# Side-chain replacements in an antibody Fv directed at ribonuclease VapC

The target is ribonuclease VapC from Cyanobacteriota: MKAIYVVDTSVVMQYLLTETYTSHAIVLVQQLQQGAQLCIPEFCLLECANVLWKQVRFQGMSQTEASLLLVELLALPLEIMPVGNLLQRALLIGLDHQLAVYDSFYIALAARLSCPLITVDQRQAQAATASNVVIKPITDFV

The starting Fv, with its heavy chain (HC) and light chain (LC) each numbered sequentially, is: VH: QVQLVQSGAEVKKPGASVKVSCKASGYIFIFQSIHWVRQAPGQGLEWMGYIMILFGLTKYNEKFKGKATMTSDTSASTAYMELSSLRSDDTAVYYCARYGLWGDYLAYWGQGTTVTVSS VL: DIVMTQSPSTLSASVGDRVTITCKASQSVLDFVAWYQQKPGKAPKLLISDADILESGVPSRFSGSGSGTEFTLTISSLQPDDFATYFCQQNFLNRFTFGQGTKLEIK

The predicted pose of the binder on its target:
Amino acid sequence: MKAIYVVDTSVVMQYLLTETYTSHAIVLVQQLQQGAQLCIPEFCLLECANVLWKQVRFQGMSQTEASLLLVELLALPLEIMPVGNLLQRALLIGLDHQLAVYDSFYIALAARLSCPLITVDQRQAQAATASNVVIKPITDFV
Amino acid sequence: QVQLVQSGAEVKKPGASVKVSCKASGYIFIFQSIHWVRQAPGQGLEWMGYIMILFGLTKYNEKFKGKATMTSDTSASTAYMELSSLRSDDTAVYYCARYGLWGDYLAYWGQGTTVTVSS
Amino acid sequence: DIVMTQSPSTLSASVGDRVTITCKASQSVLDFVAWYQQKPGKAPKLLISDADILESGVPSRFSGSGSGTEFTLTISSLQPDDFATYFCQQNFLNRFTFGQGTKLEIK
């Protein structure tokens, strides 16, 4: 009965950093305490780490702050999903919509789970809609 | 060929602990989670949890939180499951397992490790 | 927790029979169901994934069906090698639960 959503790296980084939709991402993550399930493909953790690496290298974040944010990410009770069986579908989505395959896995996962995708990336949202995956706007979380 | 080879049978007294090993071969160890499943004598299968090797992240069945601890040693391609404060009802066969190549289900299983807890 | 309730607990049948084993989930698990065969002293063997996908090397007399809350394993013509215990298992959101098992015995 509780809500199930796939979230992508753009949404996770809204929560960990301070960006345009951070207040909405905080409300979304609070739903975990109320039994909502937020699903990520297992490589999403690598993508988040890569964003943090870029924050240190190019944006002036300290290594200490990046490490603490990674600890916070790993402490979230996210549902980490294997996606190897979705490789062919993710490839086709990526080719059809000019997305990287790793971005297309989020759409493939949401389709597999029959649940909405939450993203702040417009191209990903358009590809998801074209693939019959429902988009749940992050702004719904107030 | 994917193989999961487990440590040998253990006989323990109540209150002791036991650490079962699962040595993996035939694939890149850090790219697959290792699951643990138990089967008490004459009983069905119970999922205990898994460890995501790459990240060292664990997820436990609530029944086994505080009882089981799952770890790994990537240099040895070996996963471990430790049971603490053993009781007679911990007597079971303990399996390690991993997903198949393209599936979300346990296609590869170790041979099982019998743990017997008796006074 | 999602409970998987298997029936029957024990099934007696003869070689050549068609048998059906049923598994009910306490809530929808979509098609995230597998079936395993286990012989005494051996690890379980995966037969069916995603409710109806036959695993490589599994004889075509095995089939699975169902979605949502009800699932079946069917053996169309029993062979001597098929007498074993069968388990269903759900994996919705990586929260594995097994059914209690069905022992298939020779009549």

All structures and effects on binding described here are inferred by computation, and none has been measured.

1. The first variant combines HC Y50H and HC Y105F, replacing tyrosines that graze target I80 and R112, respectively. Predicted binding is essentially unchanged, and the starting design is retained. Neither new ring keeps a steady contact with the target, which suggests that these glancing contacts contribute little.

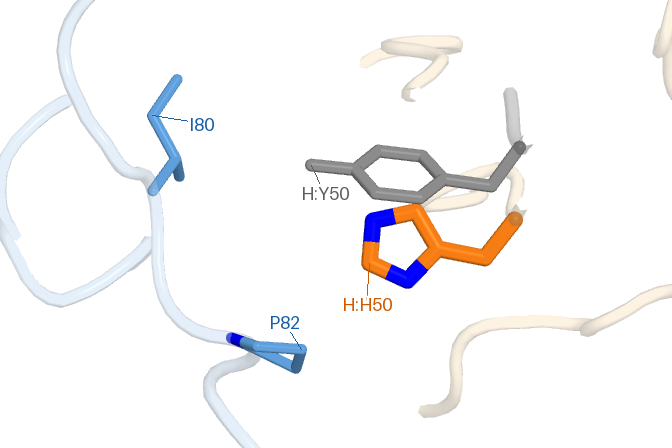
HC Y50H beside target I80 and P82, with the old side chain in gray, the new one in orange and target residues in blue. Dashes in these pictures mark polar contacts in a single prediction; the discussion ignores those that don't recur across predictions.

2. HC K59T replaces a lysine salt-bridged to target E79, and LC L93H a leucine resting against target I4 and L113. The variant is a much poorer predicted binder than the start. It cannot be placed reliably on the target, but losing the charge pair or bringing a polar ring to a nonpolar patch could each be responsible.

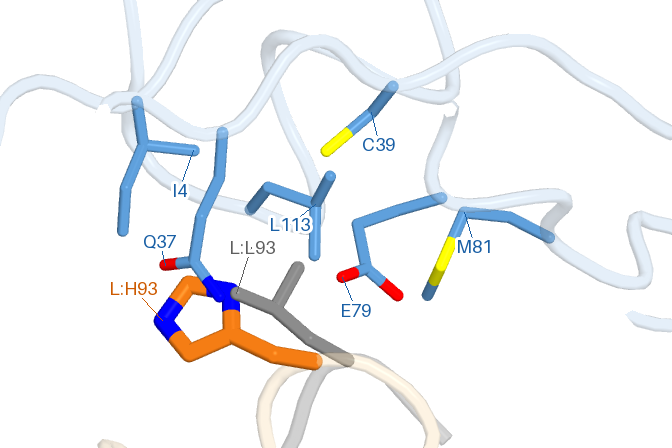
LC L93H, laid onto the earlier design's pose, with target I4, Q37, C39, E79, M81 and L113.

3. HC S33D changes a serine with no steady target contact, while HC W102L changes a tryptophan lying against target L87. Predicted binding is improved, and this becomes the best design so far. HC L102 forms a backbone-to-backbone hydrogen bond with target N85, perhaps because a smaller side chain lets the loop settle closer. HC D33 sits near the like charge of target E42, which does not explain a gain. Neither replacement can be credited alone.

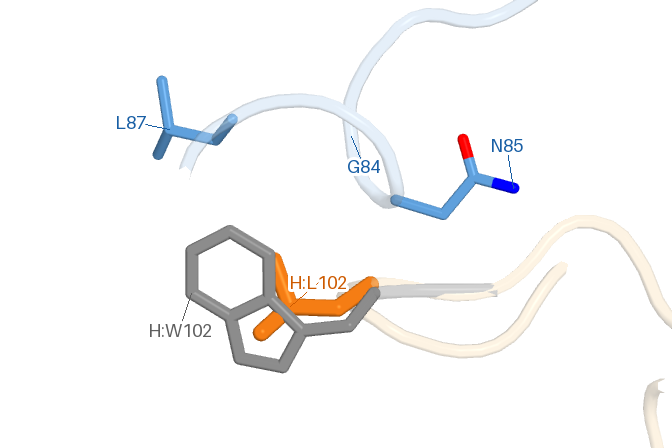
HC W102L with target G84, N85 and L87.

4. On this new background, HC L57D replaces a leucine touching target L74, and LC F32Q a ring lying against target R112 and L113. By the model, the variant is far less likely to bind, and it is dropped. No dependable pose emerges. Both replacements put polar groups where nonpolar surfaces met, and burying such groups without partners is probably costly.

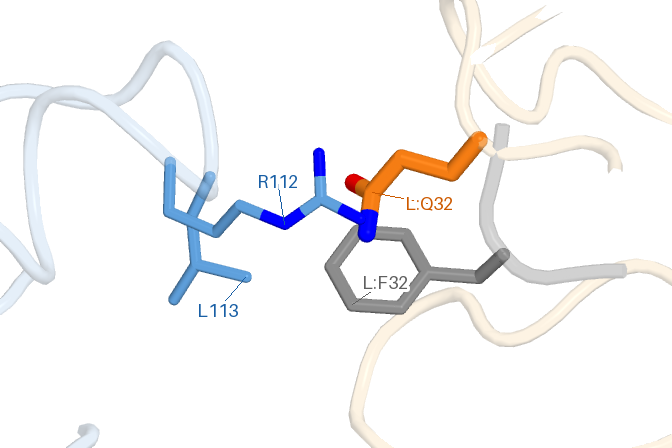
LC F32Q with target R112 and L113.

5. HC D33S restores serine in place of the aspartate near target E42, and LC F96Y alters a ring with no steady target contact. The pair is predicted to be deleterious, so HC D33 and LC F96 stay. Neither new residue engages the target steadily, leaving the result unexplained by contacts. The aspartate may help indirectly, or the added tyrosine hydroxyl may be unwelcome.

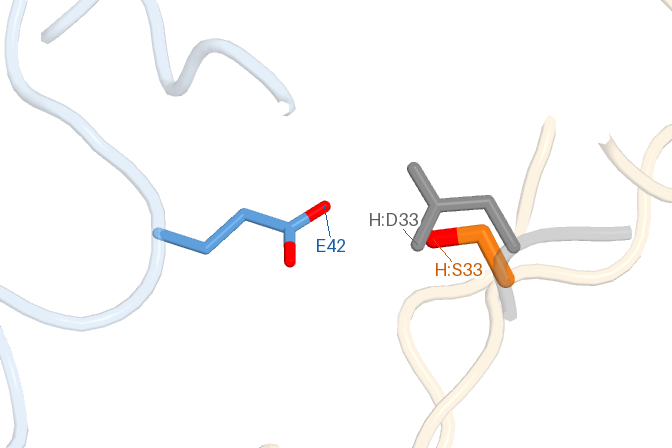
HC D33S with target E42.

6. Tryptophan enters twice, through HC F55W and LC D50W. The original phenylalanine contacts target L45 and L46, and the aspartate forms a salt bridge with target R112. This variant is expected to be a weaker binder than the best design so far. HC W55 lies against target E42 and L45 and hydrogen-bonds to E42, LC W50 meets target N85 and R112, and LC F92 gains contact with target L113. These additions apparently fail to offset the extra bulk or the lost L46 contact and salt bridge.

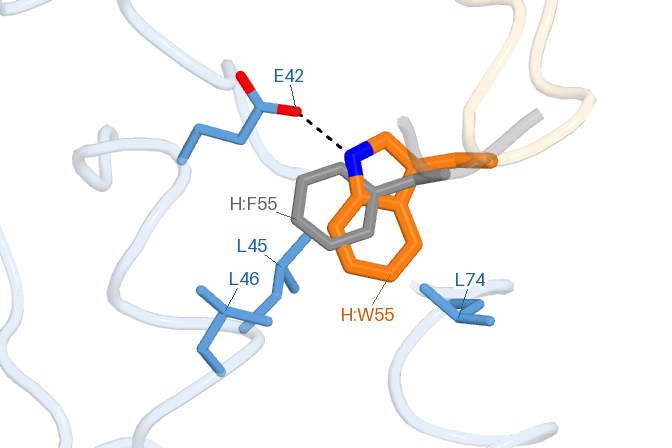
HC F55W with target E42, L45, L46 and L74.

7. HC L102H changes the residue whose backbone bonds to target N85, and LC D31W removes another salt bridge to target R112. Predicted binding is sharply reduced, and neither replacement is kept. The bound arrangement is uncertain. A bulky indole may fit poorly where a small acid met the arginine, although the histidine could also disturb its loop.

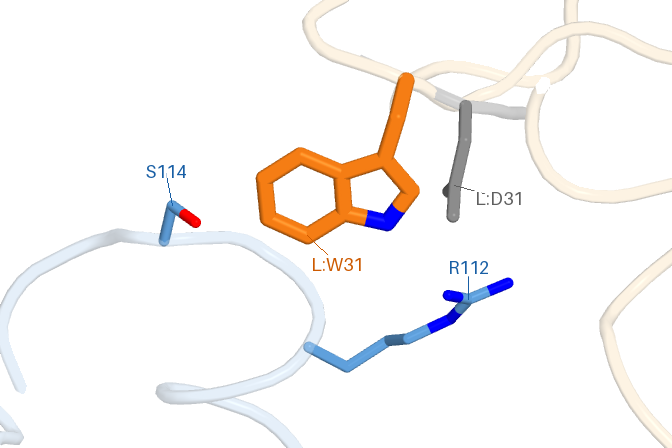
LC D31W with target R112 and S114.

8. LC D31E lengthens the acid paired with target R112, while LC R95N replaces an arginine that now only brushes target E79. Together they are predicted to be neutral, and the best design so far stands. LC E31 keeps only marginal contact with R112 and LC N95 has no steady partner, but HC D104 gains a salt bridge to R112. One acid may thus compensate for another.

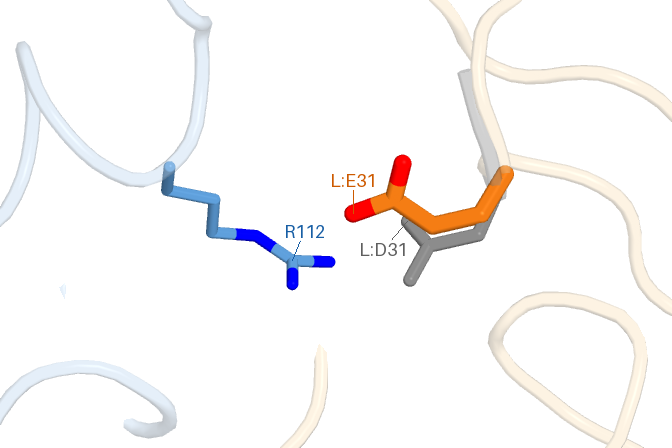
LC D31E with target R112.

9. HC L102Y, at the backbone link to target N85, accompanies LC F92N, which replaces a ring resting on target I4. The result is a far poorer predicted binder and is set aside. Its contacts cannot be assigned with confidence. Asparagine would cover the isoleucine poorly, and tyrosine might crowd the HC loop.

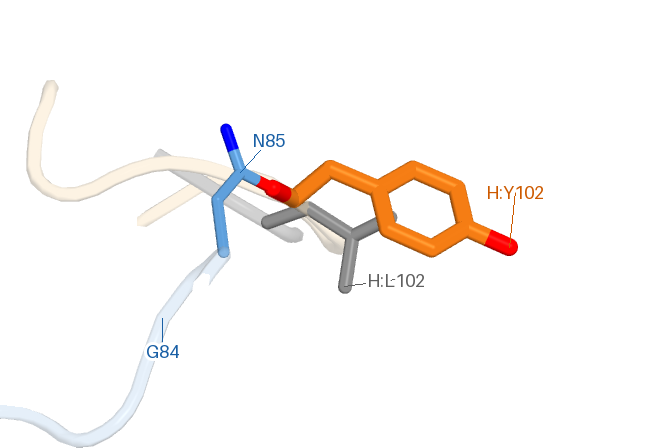
HC L102Y with target G84 and N85.

10. HC L57E replaces the leucine against target L74. Alongside it, LC N94P replaces an asparagine that hydrogen-bonds to the backbone of target I80 and contacts M81. The combination is predicted to be strongly deleterious and is not retained. Although no reliable pose is available, proline cannot reproduce the amide's hydrogen bonding and restricts the loop, while an acid again seems ill suited to L74.

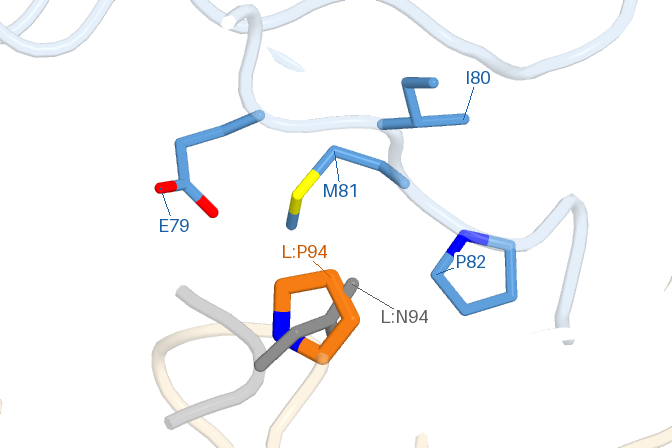
LC N94P with target E79, I80, M81 and P82.

11. HC Y99F removes the hydroxyl from a ring against target P82, and LC F92R replaces the phenylalanine on target I4. The model makes this variant much less likely to bind than the best design so far, and gives it no trustworthy placement. A charge facing isoleucine is a plausible cause, consistent with the earlier asparagine variant, but the missing hydroxyl cannot be excluded.

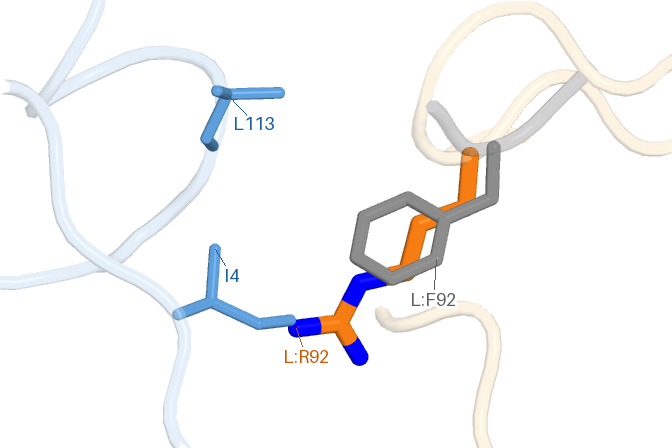
LC F92R with target I4 and L113.

12. HC G103L adds a side chain to a glycine that skims target N85, while LC L93Y enlarges a leucine nestled against target I4, Q37 and L113. A much weaker binder is expected, so both are discarded. The complex is poorly defined. Crowding at either site could be responsible, as could the loss of backbone conformations open to glycine.

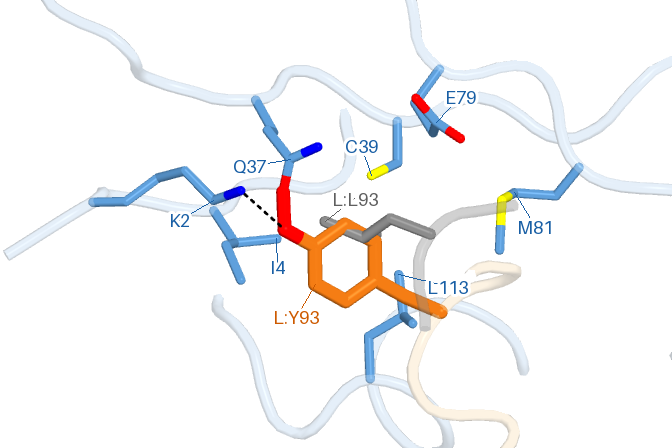
LC L93Y with target K2, I4, Q37, C39, E79, M81 and L113.

13. HC D104T replaces an aspartate hydrogen-bonded to target N85, and LC D50N one salt-bridged to target R112. The variant is a better predicted binder and becomes the best design so far. HC T104 now rests against target P82, which HC Y99 ceases to contact, and LC N50 holds R112 through a hydrogen bond. Neutral polar groups may be cheaper to bury here while LC D31 still supplies a countercharge, though the two effects are not separated.

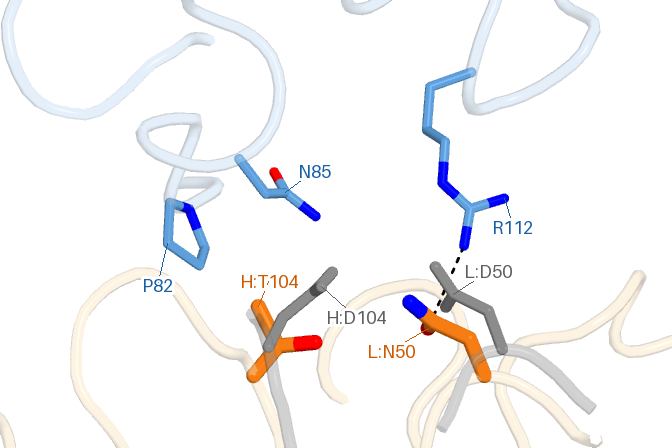
HC D104T and LC D50N with target P82, N85 and R112.

14. LC F32Y adds a hydroxyl to the ring against target R112 and L113, and LC E55Q neutralizes an acid with no steady target contact. Predicted binding is greatly reduced relative to variant 13, which is retained. No convincing pose is found. As with glutamine, added polarity at LC position 32 may be poorly tolerated, but an indirect role for LC E55 remains possible.

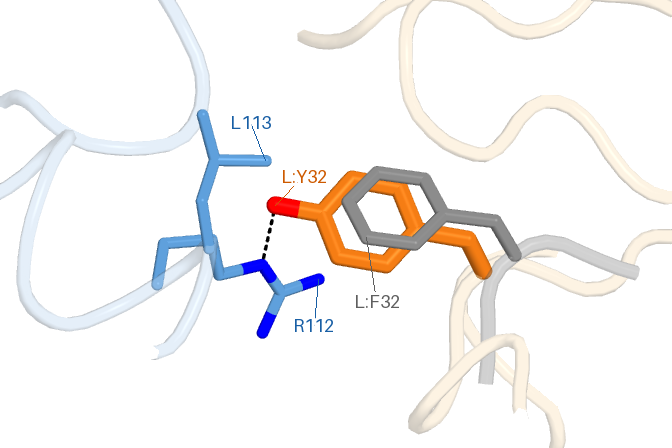
LC F32Y with target R112 and L113.

15. HC F55M replaces the ring on target L45 and L46, and HC L102N a leucine that now lies against target G84. These replacements are predicted to be highly deleterious and are not adopted. HC M55 still reaches both leucines, whereas HC N102 has no steady contact. The lost G84 contact may matter, and flexible methionine may cover the leucines less well than phenylalanine.

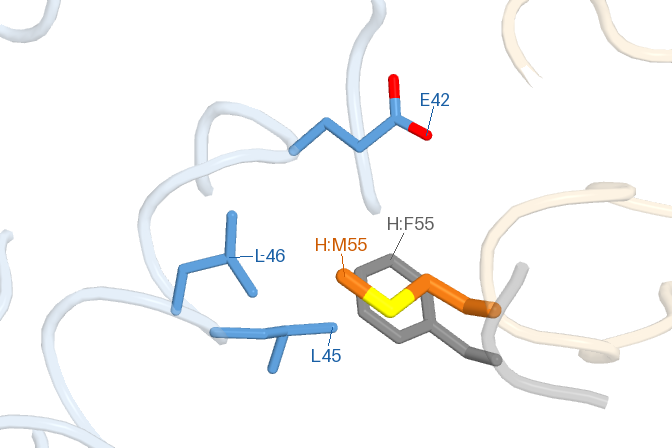
HC F55M with target E42, L45 and L46.

The best design overall is variant 13, which carries HC S33D, W102L and D104T together with LC D50N. It is a far better predicted binder than the start, and its interface is modelled with moderate confidence.

Its sequence is: VH: QVQLVQSGAEVKKPGASVKVSCKASGYIFIFQDIHWVRQAPGQGLEWMGYIMILFGLTKYNEKFKGKATMTSDTSASTAYMELSSLRSDDTAVYYCARYGLLGTYLAYWGQGTTVTVSS VL: DIVMTQSPSTLSASVGDRVTITCKASQSVLDFVAWYQQKPGKAPKLLISNADILESGVPSRFSGSGSGTEFTLTISSLQPDDFATYFCQQNFLNRFTFGQGTKLEIK

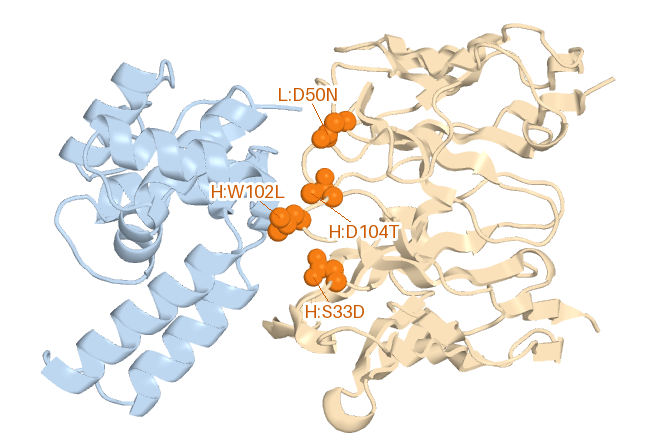
The final complex, with the target in pale blue, the Fv in pale orange and side chains that differ from the start as orange spheres.

For this target, the predictions favor close-fitting nonpolar side chains on two patches. HC M52, F55 and L57 cover target I80, L45, L46 and L74, while LC L30, F32, F92 and L93 gather around target I4 and L113. Polar contacts complete the interface: HC K59 pairs with target E79, LC N94 bonds to the backbone of target I80, and target R112 is met by an acid at LC 31 and a neutral amide at LC 50. Along target P82 to N85, the favored HC loop has leucine at 102, glycine at 103 and threonine at 104. Aspartate at HC 33 accompanies better predictions without an evident structural reason.

The predictions disfavor variants with acids at HC 57, polar groups at LC 32, 92 or 93, proline at LC 94, tryptophan beside target R112, or tryptophan or methionine in place of HC F55. Because every variant carries two replacements, each preference at a single position remains an inference.